The target was a HypC/HybG/HupF family hydrogenase formation chaperone from Halieaceae. Its binding site spanned several strands and the neighbouring loops.

Target sequence: MCLAIPGRVIRISGDGLERQALVRFGDVERVVNLCLTPEAATDDYVIVHVGCAIRVLDQEEAQRALSLLHELASMERGHALS

Starting binder, a helical miniprotein of 76 residues: ESLMDILNRAIDGLENHYDKMDDDQKYAFDGAKKQAKKLEDNGDDSEKAIRILLRPLYEIFYYDEDFRPIIEAIFQ

The site offered hydrophobic surface at L17, C35, L36, P38, V50, C52 and I54, along with the charged E18 and R55. The binder met it with helices 2 and 3. Every structure and effect reported here came from a computed prediction of the interface rather than a measurement. Each step added mutations to the parent sequence, meaning the best design up to that point.

## Step 1: L39I, P56I

For the binder in complex with the target, L39I with P56I was predicted to be a strongly affinity-reducing change. Binder L39 in helix 2 had rested against target L17, and P56 in helix 3 against target L36 and C52. The variant could not be placed reliably. Both sites stayed hydrophobic, suggesting a problem of shape, though neither mutation was isolated.

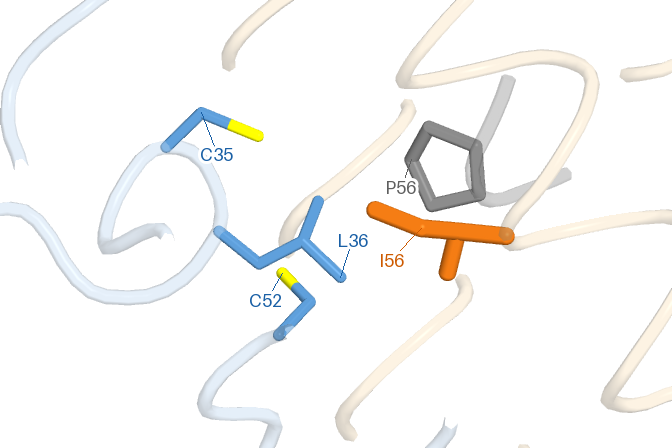
P56I near target C35, L36 and C52, with the old side chain gray, the new one orange and target residues blue. These views use one predicted model apiece and draw its polar contacts as dashes; some don't hold up in repeat predictions, and the text doesn't count them.

## Step 2: A73E

A73E rendered the binder more potent at binding the target, by prediction. Position 73 lay in helix 4, where neither alanine nor glutamate kept any consistent contact with the target, so the contacts did not explain the gain. A73E entered the parent sequence.

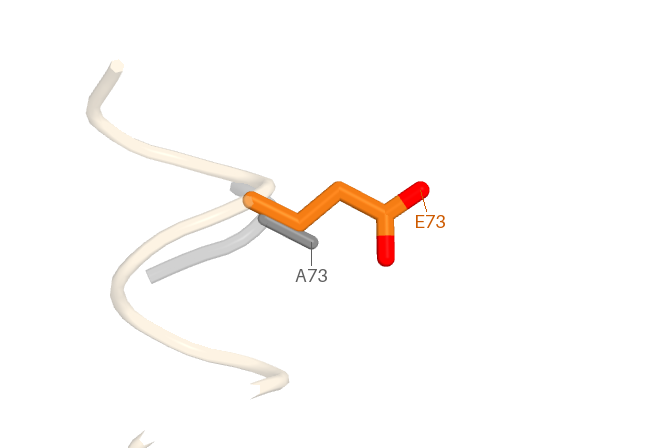
A73E, with no target residue near enough to be drawn.

## Step 3: Y27I, Q35D, L39W

Seemingly, the Y27I/Q35D/L39W variant's predicted affinity was far lower than that of the parent sequence. Binder Y27 had hydrogen-bonded to target R55, Q35 had touched target L17 and P38 while bonding to the C35 backbone, and L39 had met target L17. No dependable binding mode remained. Lost hydrogen bonds, a new charge and tryptophan's bulk were all possible causes.

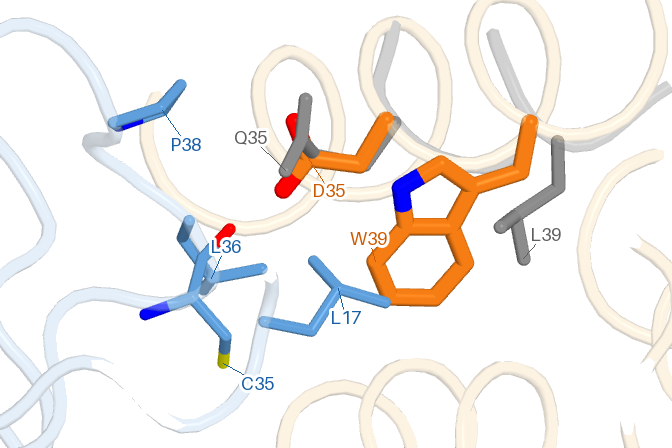
Q35D and L39W, overlaid on the parent's pose, near target L17, C35, L36 and P38.

## Step 4: A49H

In the modelled complex, A49H was a roughly affinity-neutral change. Binder A49 in helix 3 had only grazed target L17, whereas histidine lay against it, and binder R55 gained a hydrogen bond to the target V50 backbone. The added contacts brought no clear benefit, and the parent sequence was kept.

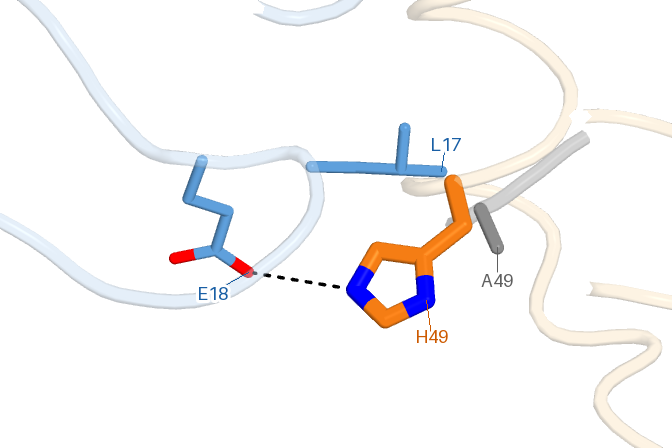
A49H beside target L17 and E18.

## Step 5: E59V

E59V left the binder far less potent in predicted binding. Binder E59 in helix 3 had leaned on target V50, and with valine the complex became uncertain. Although valine might have seemed a natural partner for V50, its short, branched side chain may have fitted poorly, weakened the helix or removed a useful charge.

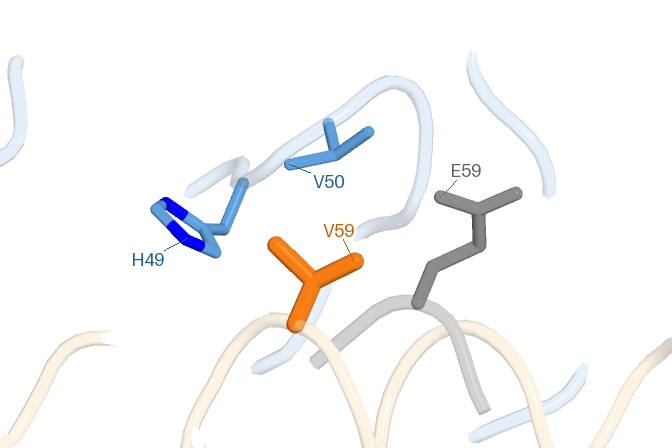
E59V beside target H49 and V50.

## Step 6: A32L, R55A

The A32L/R55A variant's computed affinity appeared lower than that of the parent sequence. In helix 2, L32 turned a marginal contact with target L36 into real packing. In helix 3, however, A55 lost the arginine's faint contacts with target N33, V50 and C52, and binder I60 came away from target V50. Those losses may have outweighed the gain, or leucine may have displaced the helices. Neither mutation was kept.

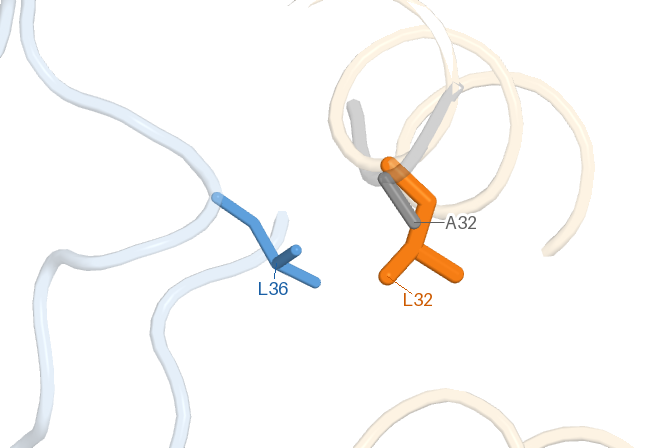
A32L next to target L36.

## Step 7: Y27T

For the bound complex, Y27T was predicted to be a strongly affinity-reducing change. Binder Y27 had lain along target R55 and hydrogen-bonded to it, while T27 touched target I54 instead. Binder Q35 also lost its contact with target L17 and its bond to the C35 backbone. Threonine retained a hydroxyl but probably lacked the ring's reach and flat face.

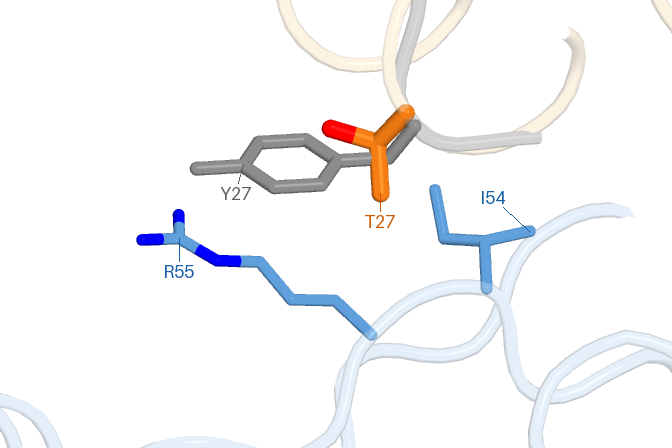
Y27T with target I54 and R55.

## Step 8: I52V, R55I, P56F

Together, I52V, R55I and P56F made the binder much less potent in modelled binding. All lay in helix 3, where I52 had covered target L17 and C35, R55 had brushed target N33, V50 and C52, and P56 had fitted against target L36 and C52. No trustworthy arrangement emerged. Phenylalanine may have crowded the proline's space while valine gave up packing, but the effects could not be separated.

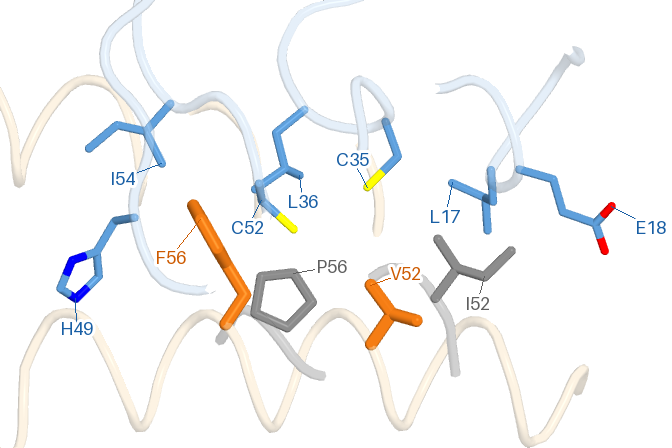
P56F and I52V among target L17, E18, C35, L36, H49, C52 and I54.

## Step 9: A28L, Y63D

Seemingly, the A28L/Y63D variant's predicted affinity was higher than that of the parent sequence. Binder A28 in helix 2 had reached only target I54, whereas L28 spanned both L36 and I54. Position 63 had no lasting target contact before or after. Binder R55 gained a hydrogen bond to the target V50 backbone, while binder Q35 lost its bond to target C35 and binder I60 its contact with V50.

Fuller coverage of the hydrophobic patch by leucine was a plausible explanation, although Y63D could have contributed indirectly. Both mutations joined A73E in the parent sequence.

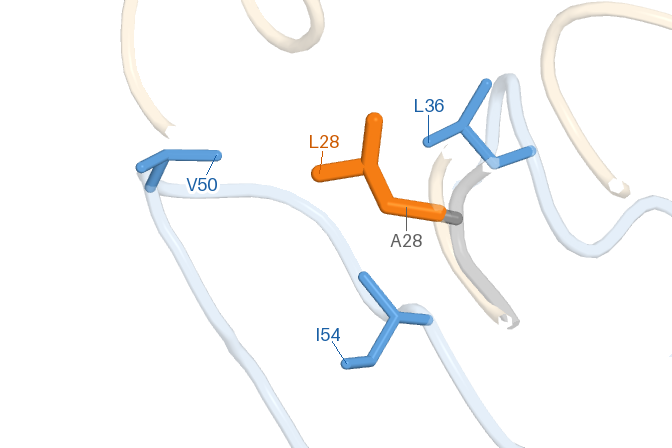
A28L with target L36, V50 and I54.

## Step 10: Q35N, R55D

In complex with the target, Q35N with R55D was computed to be a sharply affinity-reducing change. Binder Q35 had contacted target L17 and P38, and binder R55 had bonded to the target V50 backbone. The variant's position was unresolved. Asparagine shortened the first side chain, and aspartate could not donate a hydrogen bond as arginine could, so either might have been responsible.

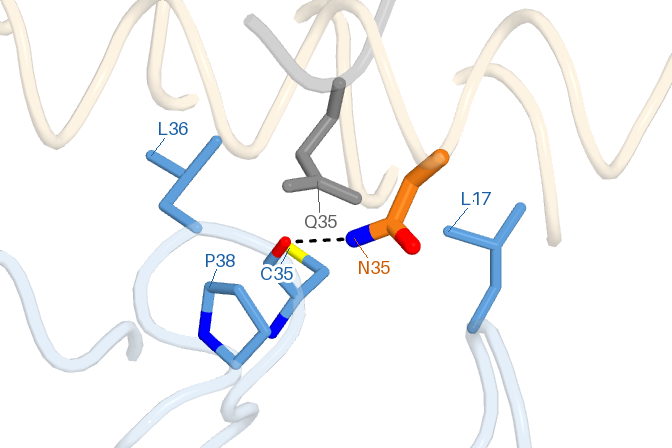
Q35N near target L17, C35, L36 and P38.

## Step 11: Y27H, A49H, E59D

Y27H, A49H and E59D rendered the binder more potent in predicted binding. Binder H27 preserved tyrosine's packing against target I54 and R55 and its hydrogen bond to R55. Binder H49 settled against target L17 as binder L53 lost that contact, and D59 still met target V50.

A polar ring at 27 and an acid at 59 thus appeared to serve even when smaller. A49H alone had been about neutral in an earlier parent, but the source of this gain was not isolated. All three entered the parent sequence.

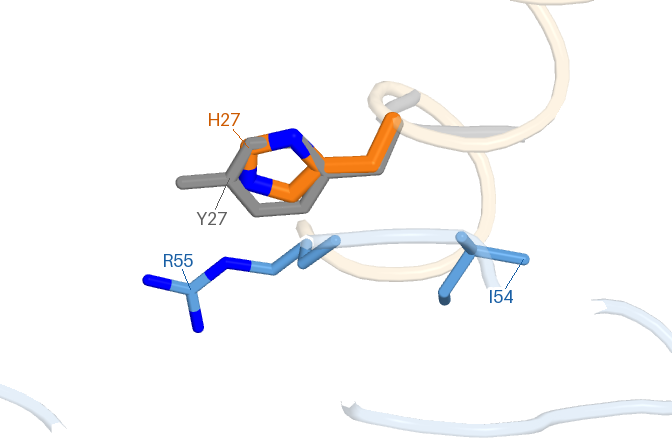
Y27H with target I54 and R55.

## Step 12: P56A

The P56A variant's expected affinity was far below that of the parent sequence. Binder P56 had nestled against target L36 and C52, and with alanine no reliable complex was found. This single mutation pointed to the proline itself, perhaps for the fit of its compact ring or its influence on the shape of helix 3. The earlier isoleucine and phenylalanine variants were consistent with that reading.

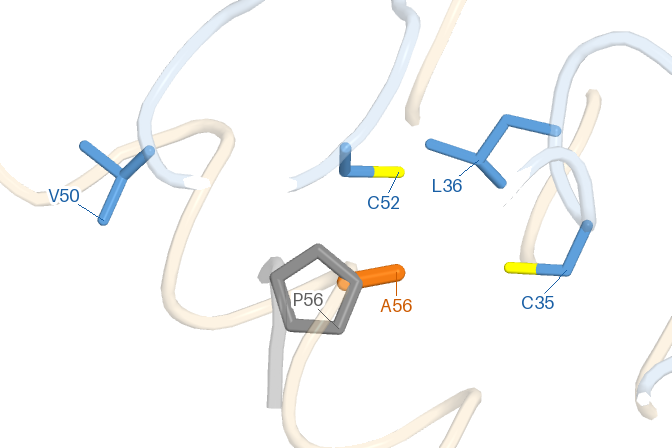
P56A near target C35, L36, V50 and C52.

## Step 13: A32L, I52L, P56I

For the modelled complex, A32L, I52L and P56I amounted to a strongly affinity-reducing change. Binder A32 had skimmed target L36, I52 had contacted target L17 and C35, and P56 had met target L36 and C52. The new contacts could not be assigned with confidence. Losing proline may have been enough, leaving the effects of the two leucines unknown.

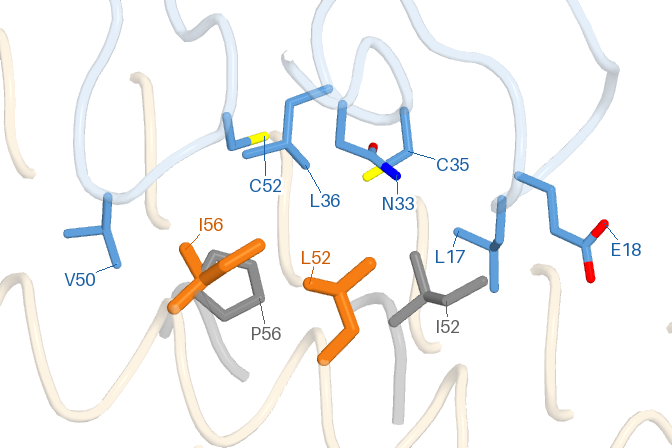
I52L and P56I among target L17, E18, N33, C35, L36, V50 and C52.

## Step 14: L28E, Q35Y

L28E and Q35Y were predicted to make the binder far less potent at binding the target. Binder L28 had covered target L36 and I54, and Q35 had lain against target L17 and P38. The variant had no well-defined placement. A carboxylate on hydrophobic surface would be costly to strip of water, and tyrosine may have been too bulky for the space by the target's loops.

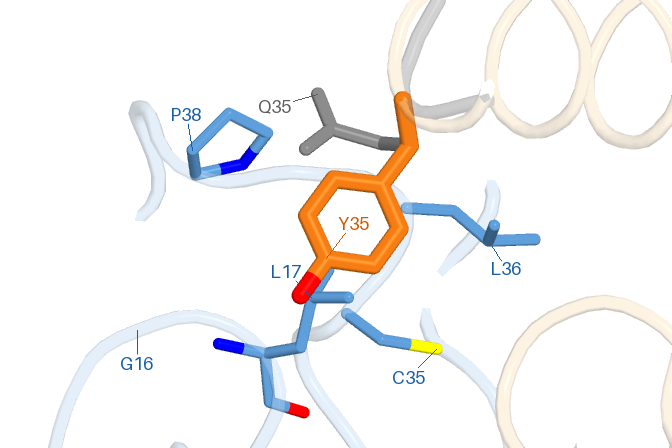
Q35Y, overlaid on the parent's pose, near target G16, L17, C35, L36 and P38.

## Step 15: L28Y

Seemingly, the L28Y variant's computed affinity was much lower than that of the parent sequence. Leucine's fit against target L36 and I54 gave way to an uncertain complex. Since both alanine and leucine had been accommodated, tyrosine's large, rigid ring or its hydroxyl probably exceeded what this patch could accept.

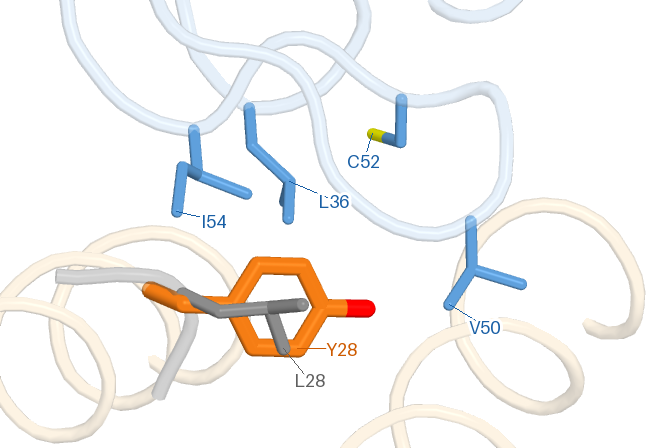
L28Y with target L36, V50, C52 and I54.

## Step 16: L28M, R55F

For the binder on its target, L28M with R55F was a strongly affinity-reducing change in the prediction, and no credible binding mode resulted. Methionine was a fairly conservative replacement for the leucine facing target L36 and I54, but phenylalanine's side chain could not reproduce the bond from binder R55 to the target V50 backbone. That loss was a plausible cause, though methionine was never tested alone.

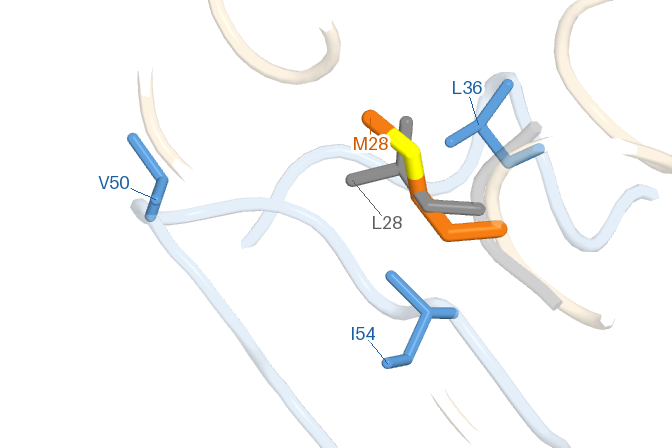
L28M beside target L36, V50 and I54.

## Step 17: H27Q, A32F, K48H

H27Q, A32F and K48H left the binder much less potent in computed binding. Binder H27 had engaged target I54 and R55, A32 had sat just within reach of target L36, and K48 in helix 3 had formed a salt bridge with target E18. The variant could not be positioned reliably. Removing the ring at 27, crowding position 32 and replacing lysine with a mostly uncharged histidine could each have mattered. The parent sequence was retained.

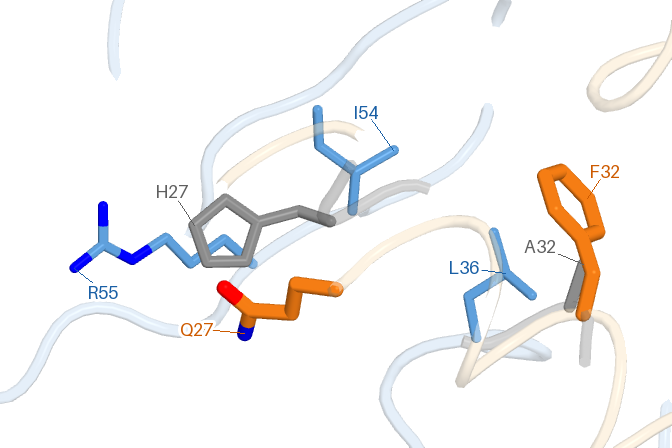
H27Q and A32F near target L36, I54 and R55.

## Final design and the target's preferences

The best design was the one from step 11, carrying Y27H, A28L, A49H, E59D, Y63D and A73E. It was predicted to bind far better than the starting design, with a confidently modelled interface.

Final sequence: ESLMDILNRAIDGLENHYDKMDDDQKHLFDGAKKQAKKLEDNGDDSEKHIRILLRPLYDIFYDDEDFRPIIEEIFQ

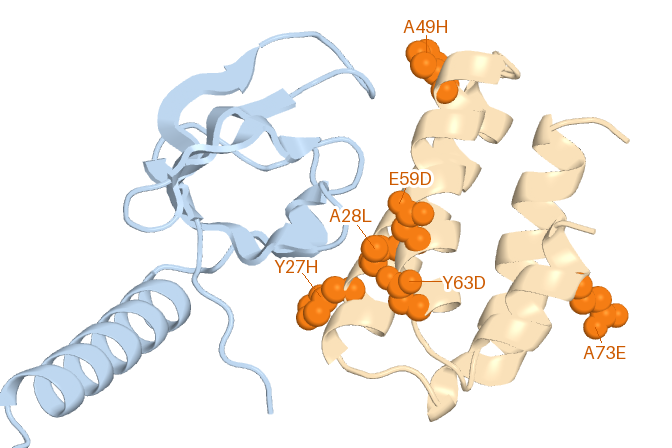
The whole final complex, with the target pale blue, the binder pale orange and side chains that differ from the start as orange spheres.

On binder helix 2, the predictions favored a hydrogen-bonding ring at 27, histidine or tyrosine, against target R55, and leucine at 28 across target L36 and I54. Binder Q35 and L39 covered target L17, with Q35 also reaching P38, while binder D24 touched target I54 and hydrogen-bonded to target H49.

On helix 3, they favored proline at 56 against target L36 and C52, and an acidic residue at 59 beside target V50. Binder R55 bonded to the V50 backbone and I60 touched the same residue. Binder I52 and H49 lay against target L17, and binder K48 paired with target E18. Positions 32, 35, 39, 48, 52 and 55 were changed only in combinations, all unfavorable, so the case for keeping each was less direct.

The clearest changes to avoid were threonine at 27, tyrosine at 28, alanine at 56 and valine at 59. Overall, the predictions favored closely fitting, moderately sized side chains on the hydrophobic surface, with the surrounding polar contacts preserved, over simply adding bulk or hydrophobicity.